# Fitting an antibody to a mixed surface on a DUF4143 protein

How do you cover a greasy patch when charged groups sit right beside it? Burying nonpolar side chains usually pays, but a buried charge needs a partner to replace the water it loses. Our target, a bacterial DUF4143 domain-containing protein, presents both across a site made of strands, loops and a helix. The binder is an antibody Fv. All structures and binding effects described here come from computational prediction, not measurement.

Target sequence: MVDQVIRILGARNEECFFWSTHAGAELDLLVIRGDHRIGFEIKRTTSPAITPSMRISLSDLNLKSIDVIHAGDKTFQLSEKIRAVALPNLLTDLKKLPKF

Starting design: VH: EVKLQQSGAELVKPGASVKLSCTASGFGFTIYAIHWVKQRPGQGLEWIGRIVVQLRITKYDPKFQGKATITVDMYSNIAYLRLTSLTSEDTAVYYCGRANIKGTEMLWGAGTTVTVSS VL: DIELTQSPSSVPVTLGESVSISCRSSTSLEQDNAPPLLYWFLQRPGQSPQLLIYYVSNRASGVSDRFSGSGSGTDFTLRISRVEAGDFGVYYCLQNQNGLFTFGSGTKLEIK

A model of the two together, with the target as the first chain:
């Protein structure tokens, strides 16, 4: 799944960051290109919600946004900077990173 | 095991600067945030600031803007706290703490005592 | 900018009793319908702080179920049931608003 997101965005290895501990993933993916700082979280749920860790990630990593990829069938905003992205719609709803 | 080793006690003169260190043992230092906390004798805890290590993103309590600077050496796994223009108000124990990005775990050093005296 | 006021500032407690400690925020800590970023720490005499509770009510790893946190908005409580000798020290609440952390004023739990 993370690899699929990276391919759709057209991100390079040096633009991708991962946070995990022995207890599991802290943030599944952060992609940085210029001022585009986007976090990705992958959830099995069909009804994603905002978590405290997403709030921390937004402020600690100066994120522009977080995409929560979920098993449901709709893409929608959870808040101003956090959206739920339906897994079946990745190709349509994820945009390639802007070029220079 | 992951462990934070803080540098030894400092006796410094007013107006000087001091640089305290906090050394991590183990892997994964870069995936954490390092916090610095001040505690004056007989007083409560005060948050100074933190650095998100991998991206070197810092944030400070406004009271410590211009007083404190937090940096890291990722290859040596050392976080630093630099304090400038020292006064008697800076006499305190300074703790470093390591937090995961989720904010669900915290590992603390034993603290470094700084005494500002003429 | 955010102040956390704890009460009482000191409380004497007999071993085996239960006690509650209050933390009041100057502004609401509610955001985005997610649990507030409110924490509880214990600092035993001569020791570093220890995380007890994160996100209002979640116990940190290894923390006894005698500790429980609750609250919302501006009012938060740490409850300690069946106080043991290792529970004495100073308790601090801590909040995180957009990466700016504030410790509470502290509550000293001491043997009666």
């Amino acid at each position: 799944m993370v690899d699929q997101v990276i391919r759709i965005l057209g991100a390079r290895n040096e633009e991708c960051f991962f946070w995990s501990t022995h207890a599991g993933a802290e943030l599944d993916l952060l992609v940085i290109r210029g001022d585009h700082r986007i976090g990705f979280e992958i959830k099995r749920t069909t009804s994603p919600a905002i978590t405290p860790s997403m709030r921390i990630s937004l402020s600690d990593l100066n994120l522009k946004s977080i995409d929560v990829i979920h098993a449901g069938d709709k893409t929608f905003q959870l808040s101003e900077k956090i959206r739920a992205v339906a897994l079946p719609n990745l190709l349509t709803d994820l945009k390639k990173l802007p070029k220079f | 095991e992951v462990k934070l080793q803080q540098s030894g006690a400092e006796l410094v003169k007013p107006g000087a600067s001091v640089k305290l260190s906090c050394t991590a043992s183990g892997f994964g230092f870069t995936i954490y945030a390092i916090h610095w906390v001040k505690q004056r004798p007989g007083q409560g805890l005060e948050w100074i600031g933190r650095i998100v290590v991998q991206l070197r993103i810092t944030k400070y309590d406004p009271k410590f803007q211009g007083k404190a600077t937090i940096t890291v050496d990722m290859y040596s796994n050392i976080a630093y706290l630099r304090l400038t223009s020292l006064t008697s108000e800076d006499t305190a124990v300074y703790y470093c703490g390591r937090a995961n990005i989720k904010g669900t775990e915290m590992l603390w050093g034993a603290g470094t005592t700084v005494t500002v005296s003429s | 900018d955010i102040e956390l006021t704890q009460s009482p500032s000191s409380v004497p407690v007999t071993l085996g009793e239960s006690v509650s400690i209050s933390c009041r925020s100057s502004t609401s800590l509610e955001q985005d319908n997610a649990p507030p970023l409110l924490y509880w720490f214990l600092q035993r005499p001569g020791q570093s702080p220890q995380l007890l509770i994160y996100y209002v009510s979640n116990r940190a790893s290894g923390v006894s179920d005698r500790f429980s946190g609750s609250g919302s908005g501006t009012d938060f409580t740490l409850r300690i049931s069946r106080v043991e000798a290792g529970d004495f020290g100073v308790y601090y609440c801590l909040q995180n608003q957009n990466g700016l952390f504030t410790f509470g004023s502290g509550t000293k739990l001491e043997i009666k």

Numbering runs sequentially along each chain, without an antibody numbering scheme. Binder residues carry VH or VL, and unlabelled residues belong to the target. Each variant is made from the running best.

At the outset, VH covers Phe17, Trp19 and Ile32 on the strands, hydrogen-bonds to Glu26, and forms a salt bridge from VH Arg50 to Asp60 on the helix. VL meets Ile50 and the helical Pro52, Arg55 and Ile56.

## The strands and the helix

The binder is modified through VH L55N, and its predicted affinity falls sharply. In CDR-H2, VH Leu55 rests against Phe17, Trp19 and Ile32. Asparagine is similar in size but polar, so it probably suits this oily patch poorly. The variant cannot be placed reliably on the target, which leaves its contacts unknown. Leucine stays.

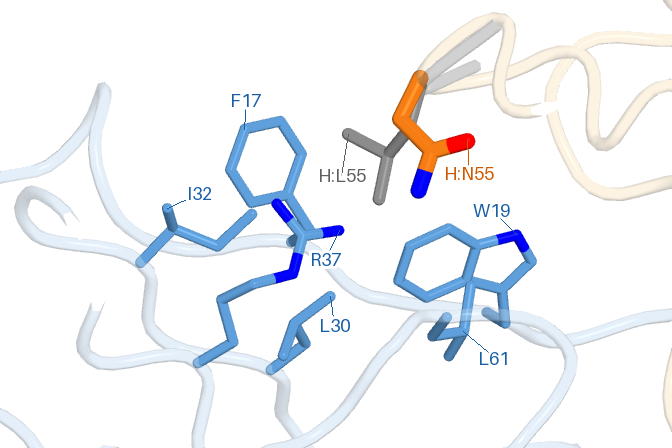
VH L55N laid onto the earlier design's pose near Phe17, Trp19 and Ile32, with the old side chain gray, the new one orange and target residues blue. In every panel, a dashed line is a polar contact in that particular model; a bond that most other predictions lack is treated as absent in the text.

Introduced into the running best, VH L55Y + VH K102R produces a large predicted loss in binding. Tyrosine puts a ring and a hydroxyl in the same leucine's place, while arginine replaces a CDR-H3 lysine that touches Glu26 and Ser53. Again there is no trustworthy pose to interpret. Either larger side chain could be responsible, and neither is kept.

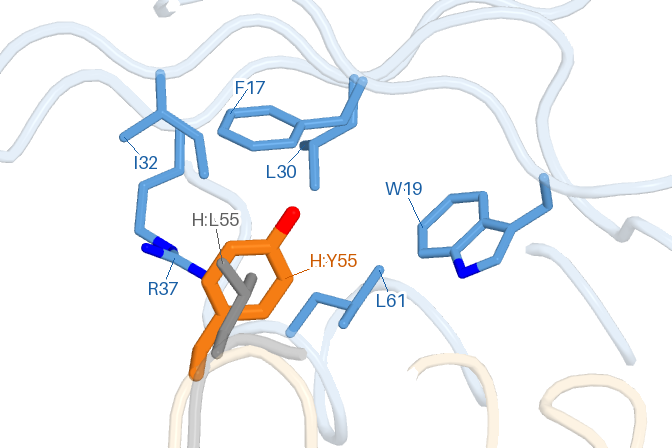
VH L55Y with the target's Phe17, Trp19 and Ile32.

With VH F29N + VL Q31V, affinity is expected to decrease steeply. VL Gln31 hydrogen-bonds to Arg55, whereas valine can only lean against it. VH position 29 has no lasting target contact in either form, yet VH Gln54 loses Trp19 and VH Leu55 loses both Phe17 and Trp19. The phenylalanine may support the VH loops from within, although the pair cannot establish that. Both mutations are dropped.

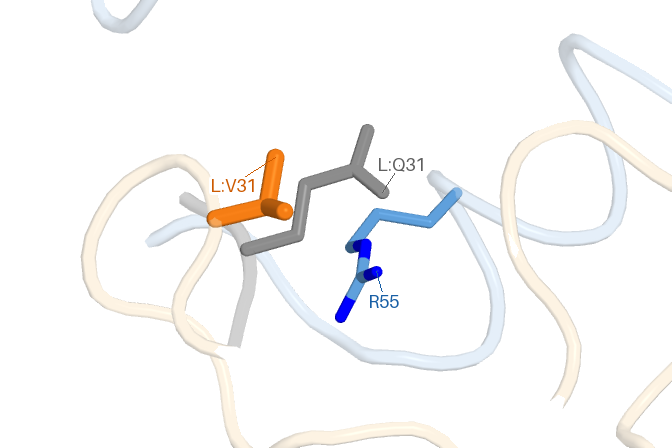
VL Q31V beside the target's Arg55.

Applied to the running best, VH K102Q is predicted to disfavor binding. VH Lys102 contacts Ser53 and Glu26 and bonds to the latter through its backbone. Glutamine still touches Glu26 but bonds to the backbone of Ala25 instead. VH Asn100 also lets go of Glu26, and VH Ile101 trades its Trp19 packing for Glu26. A positive charge near the glutamate may help position the loop, and lysine remains.

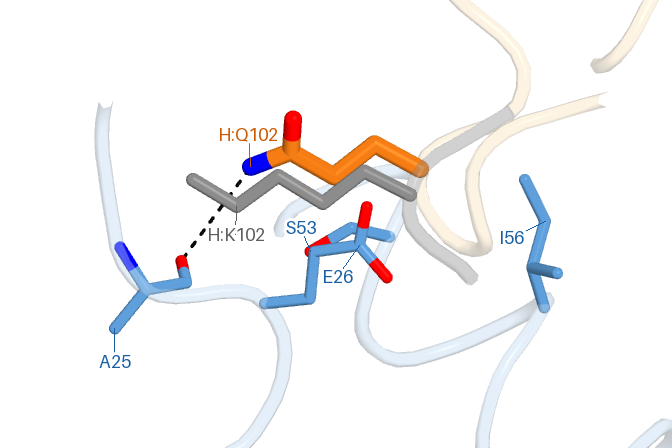
VH K102Q among the target's Ala25, Glu26 and Ser53.

Relative to the running best, VL A34S + VL L37I makes a better predicted binder. VL Ala34 touches only Ile50, while serine also reaches Thr51 and hydrogen-bonds to Arg55. VL Ile37 keeps leucine's contacts with Pro52, Arg55 and Ile56. A small polar partner for arginine is a plausible source of the gain, though the two mutations are not separated here. Both are carried forward, even though VH Leu55 slips off Trp19.

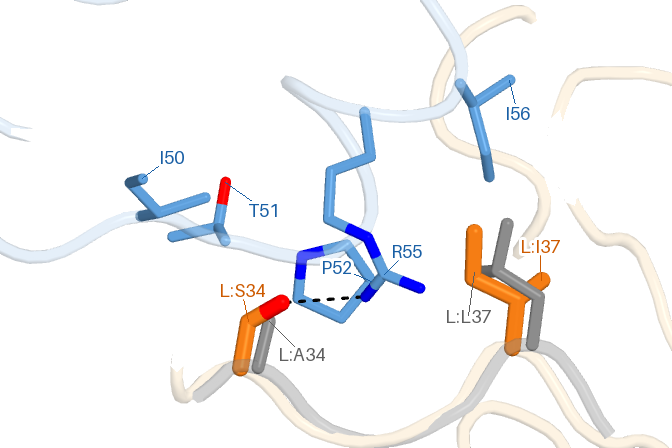
VL A34S + VL L37I with the target's Ile50, Thr51, Pro52, Arg55 and Ile56.

## CDR-H3 and the VL loops

When the binder is modified through VH G103N, its computed affinity holds about steady. VH Gly103 only grazes Ile56. Asparagine settles against that residue, as does VL Tyr55. The added contact brings no clear benefit, perhaps because an amide is an indifferent partner for a hydrocarbon side chain. The running best keeps glycine.

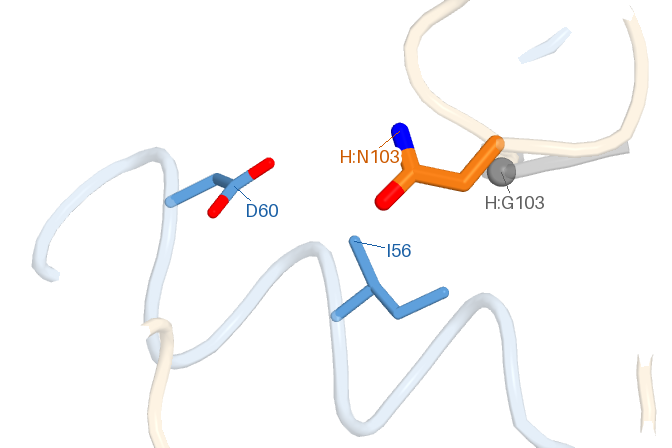
VH G103N near the target's Ile56 and Asp60.

Introducing VL Y55N + VL G99N produces a loss in predicted binding. VL position 55 still touches Pro52, and VL Asn99 makes fuller contact with Ser59 than glycine does, so the contacts alone do not explain the result. Aromatic rings often stack well on proline, which an amide may fail to reproduce. The pair is set aside.

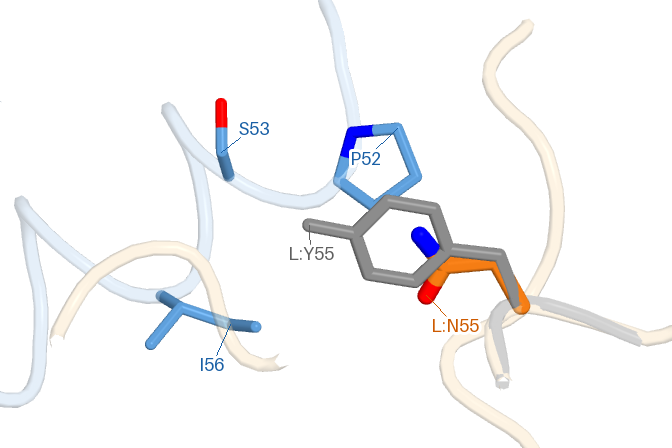
VL Y55N with the target's Pro52, Ser53 and Ile56.

In the event of VH T30V + VH N100Y, affinity is expected to decrease. VH Thr30 gives up only a faint touch on Trp19. VH Asn100, however, hydrogen-bonds to Glu26, and tyrosine finds no stable contact in its place. The backbone bonds from VH Ile101 and VH Lys102 to Glu26 vanish too, suggesting that the ring disturbs a whole polar network. Neither mutation is retained.

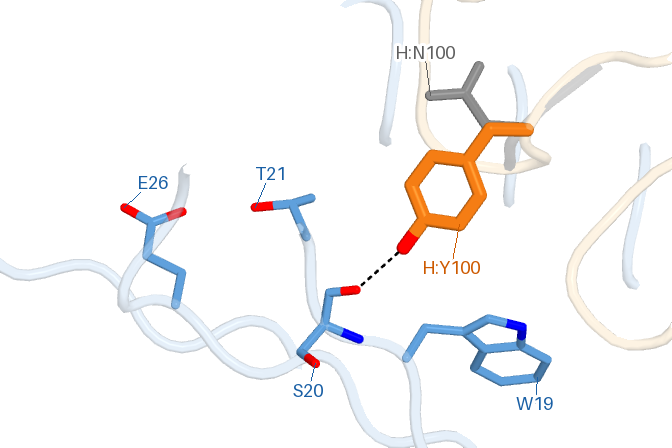
VH N100Y near the target's Trp19, Thr21 and Glu26.

Applied to the running best, VH I101L favors binding in the prediction. Both isomers contact Trp19 and bond to Glu26 through the backbone, but leucine also nestles against Glu26, Leu27 and Leu61. Moving the branch one carbon outward seems to let it fill nonpolar space between strand and helix. VH Lys102 loses its backbone bond to Glu26, yet this variant becomes the running best.

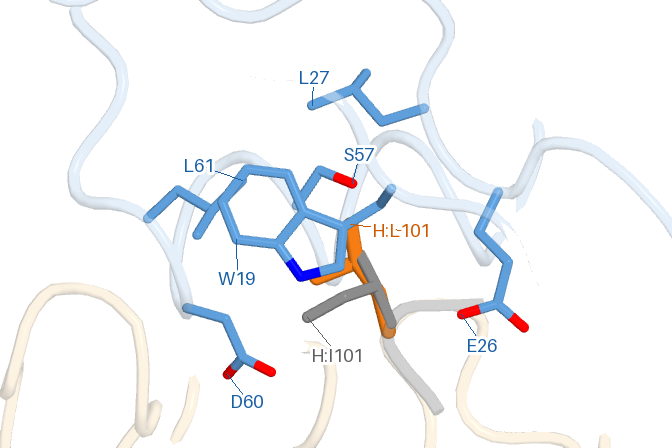
VH I101L among the target's Trp19, Glu26, Leu27 and Leu61.

Compared with that design, VH N100F + VL S34A makes a far poorer predicted binder. Phenylalanine touches Thr21 in place of bonding to Glu26, and VH Leu101 loses its packing against Glu26 and Leu27. VL Ala34 holds on to Ile50 and Thr51 but has no hydroxyl for Arg55. Two target charges thus each lose a partner, and both losses may matter. The variant is discarded.

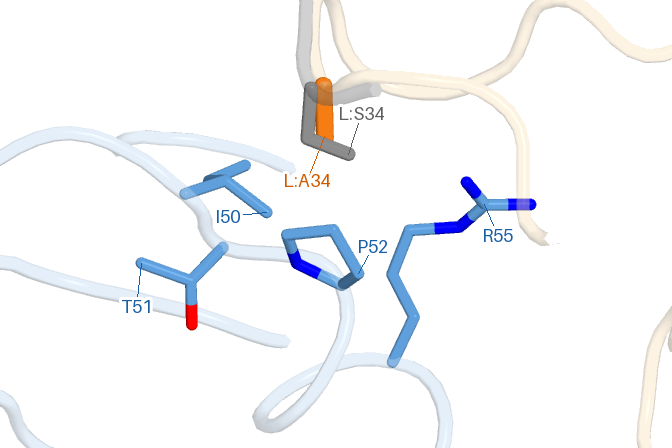
VL S34A with the target's Ile50, Thr51 and Arg55.

## Around Trp19 and Ile50

Through VH I31M + VH A33L, the binder's predicted affinity rises. In CDR-H1, VH Ile31 contacts Trp19 and bonds to it through the backbone. The flexible methionine gives up that bond but spans Trp19 and Ser20, and VH Leu33 reaches Asp60, which alanine does not.

Nearby, VH Tyr32 meets Thr21, VH Gln54 bonds to the Phe18 backbone, and VH Lys102 regains its bond to Glu26. Packing is lost between VH Leu55 and Ile32 and between VH Leu101 and Glu26. The pair appears to seat the loops better overall, and both mutations are kept.

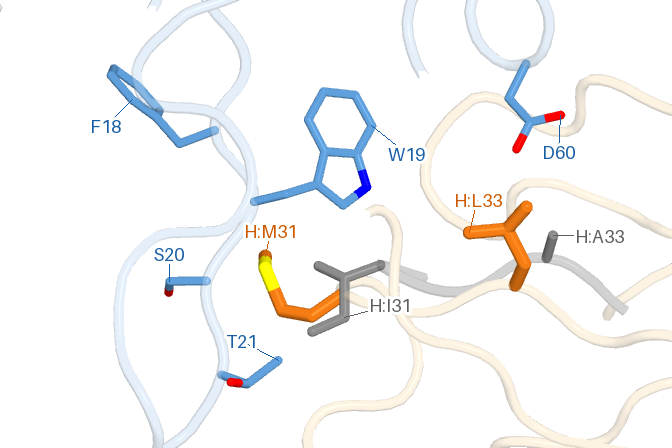
VH I31M + VH A33L with the target's Trp19, Ser20, Thr21 and Asp60.

Introduced into the running best, VH Y32N + VH Q54V produces a large loss in computed binding. VH Tyr32 no longer covers Thr21, and the contacts of VH Gln54 with Trp19 and the Phe18 backbone disappear. Neither shorter replacement engages the target. VH Leu55 also leaves Phe17 and Trp19, and VH Met31 leaves Ser20. A new contact from VH Ile57 to Asn62 apparently cannot offset this retreat from the strand, so the pair is dropped.

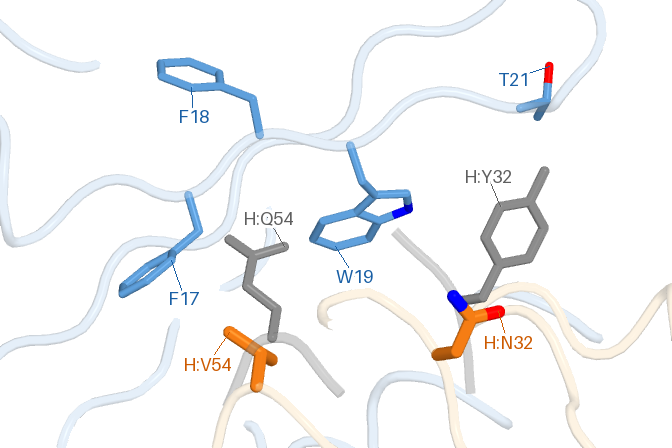
VH Y32N + VH Q54V near the target's Phe17, Phe18, Trp19 and Thr21.

With VH Y32N + VL D32G, affinity is expected to decrease. The Thr21 and Ser20 contacts go again, and glycine lacks the side chain that VL Asp32 lays against Ile50. This time VH Leu55 keeps its aromatic partners and regains Ile32, which may explain why the setback is milder than the previous one. The running best is unchanged.

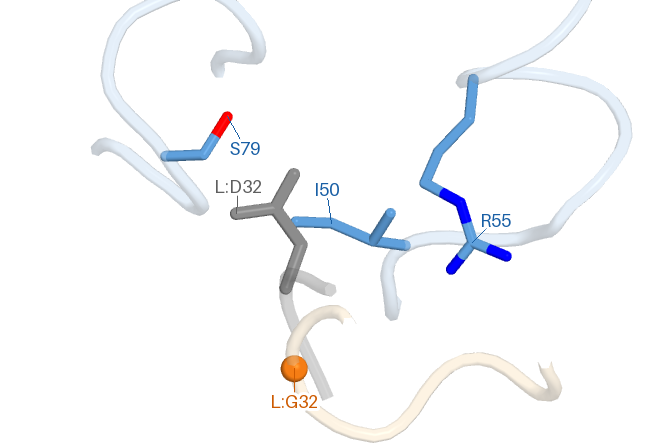
VL D32G with the target's Ile50, Arg55 and Ser79.

Applied alone, VH L55W is predicted to disfavor binding. Tryptophan keeps leucine's contacts with Phe17 and Trp19 and adds Leu30, Ile32 and Leu61. Some neighbors gain contacts too, but VH Gln54 loses both Phe18 and Trp19, and VH Met31 loses Ser20. The patch seems to accept a large nonpolar ring only at a cost to the surrounding fit. Leucine is retained.

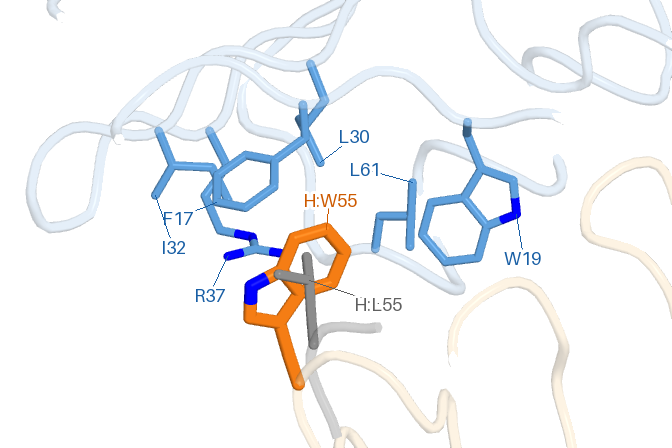
VH L55W among the target's Phe17, Trp19, Leu30, Ile32 and Leu61.

## Along the helix, from Arg55 to Leu61

Relative to the running best, VL Q31L + VL D32E makes a roughly equivalent predicted binder. Leucine touches Arg55 without glutamine's hydrogen bond, and glutamate meets Ile50 as aspartate does. That bond looks dispensable here, possibly because VL Ser34 and the VL Pro35 backbone also serve Arg55. The mutations are not adopted.

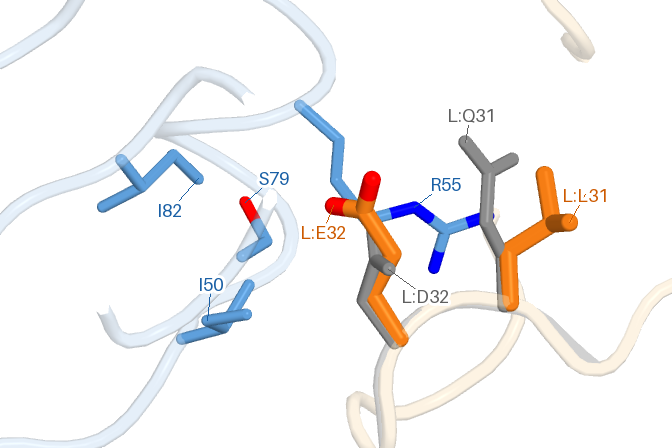
VL Q31L + VL D32E beside the target's Ile50 and Arg55.

The binder is modified through VH V52L + VH L55G, and its modelled affinity falls a long way. VH position 52 shifts from Asp60 to Leu61, while glycine leaves nothing to rest against Phe17 and Trp19. VH Gln54 finds Arg37, but CDR-H1 loses Ser20 and Thr21, and VH Arg50 no longer packs against Asp60. Removing a hydrophobic anchor while enlarging its neighbor probably shifts the pose. Neither mutation is kept.

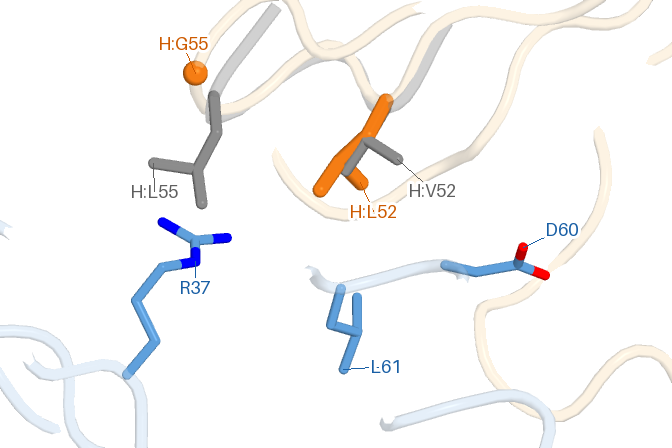
VH V52L + VH L55G, with the old binder laid onto the new pose, near the target's Arg37, Asp60 and Leu61.

Introduced into the running best, VH L33P + VH L101N produces a predicted loss in binding. Proline gives up the Asp60 contact. Asparagine abandons Trp19, Leu27, Leu61 and the backbone bond to Glu26, instead touching Ala23 and Ala25 and hydrogen-bonding to the Ala23 backbone. CDR-H1 likewise moves from Trp19, Ser20 and Thr21 toward His22 and Ala23. The new hydrogen bonds seem not to repay the lost nonpolar burial, and the pair is left behind.

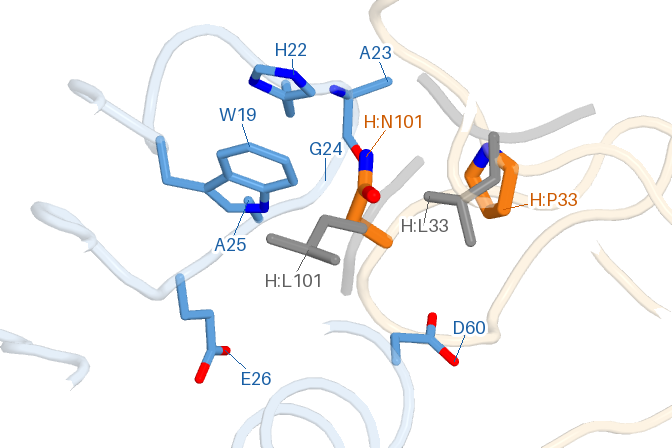
VH L33P + VH L101N with the target's Trp19, Ala23, Ala25, Glu26 and Asp60.

## The interface as a whole

The overall best design carries VH I31M + VH A33L + VH I101L + VL A34S + VL L37I. It is predicted to bind far better than the start, with a confidently modelled interface.

Final design: VH: EVKLQQSGAELVKPGASVKLSCTASGFGFTMYLIHWVKQRPGQGLEWIGRIVVQLRITKYDPKFQGKATITVDMYSNIAYLRLTSLTSEDTAVYYCGRANLKGTEMLWGAGTTVTVSS VL: DIELTQSPSSVPVTLGESVSISCRSSTSLEQDNSPPILYWFLQRPGQSPQLLIYYVSNRASGVSDRFSGSGSGTDFTLRISRVEAGDFGVYYCLQNQNGLFTFGSGTKLEIK

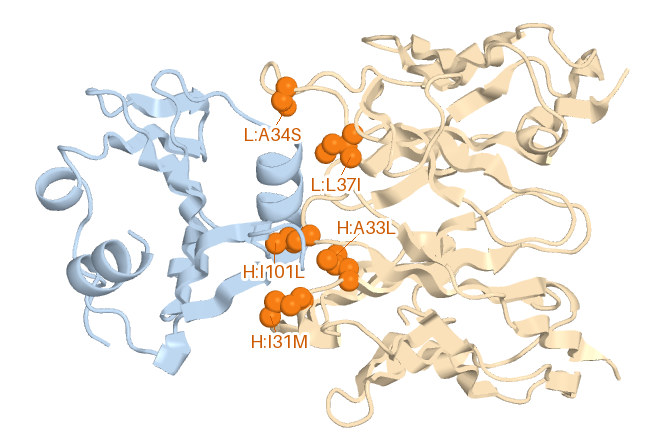
The final complex, with the target pale blue, the binder pale orange and side chains that differ from the start as orange spheres.

Around Trp19, the predictions favor nonpolar side chains of moderate size. The clearest evidence is for leucine at VH 55 and VH 101, where single mutations point to shape mattering alongside hydrophobicity. VH Met31 and VH Leu33 are favored as a pair, with VH Tyr32 and VH Gln54 completing the cover from Phe18 to Thr21.

At the target's charges, the favored design supplies polar partners: VH Asn100 and VH Lys102 for Glu26, VL Ser34 and the VL Pro35 backbone for Arg55, and the unvaried VH Arg50 for Asp60. VL Ile37 and VL Tyr55 cover the helix, while VH 103, VL 31 and VL 32 tolerate some changes.

The predictions argue against polar, tiny or oversized residues at VH 55, aromatic rings at VH 100, losing the charge at VH 102, and shortening VH 32 or VH 54, although several of these warnings rest on paired mutations. Above all, they favor snug packing that leaves neighboring loops in place over simply touching more of the target.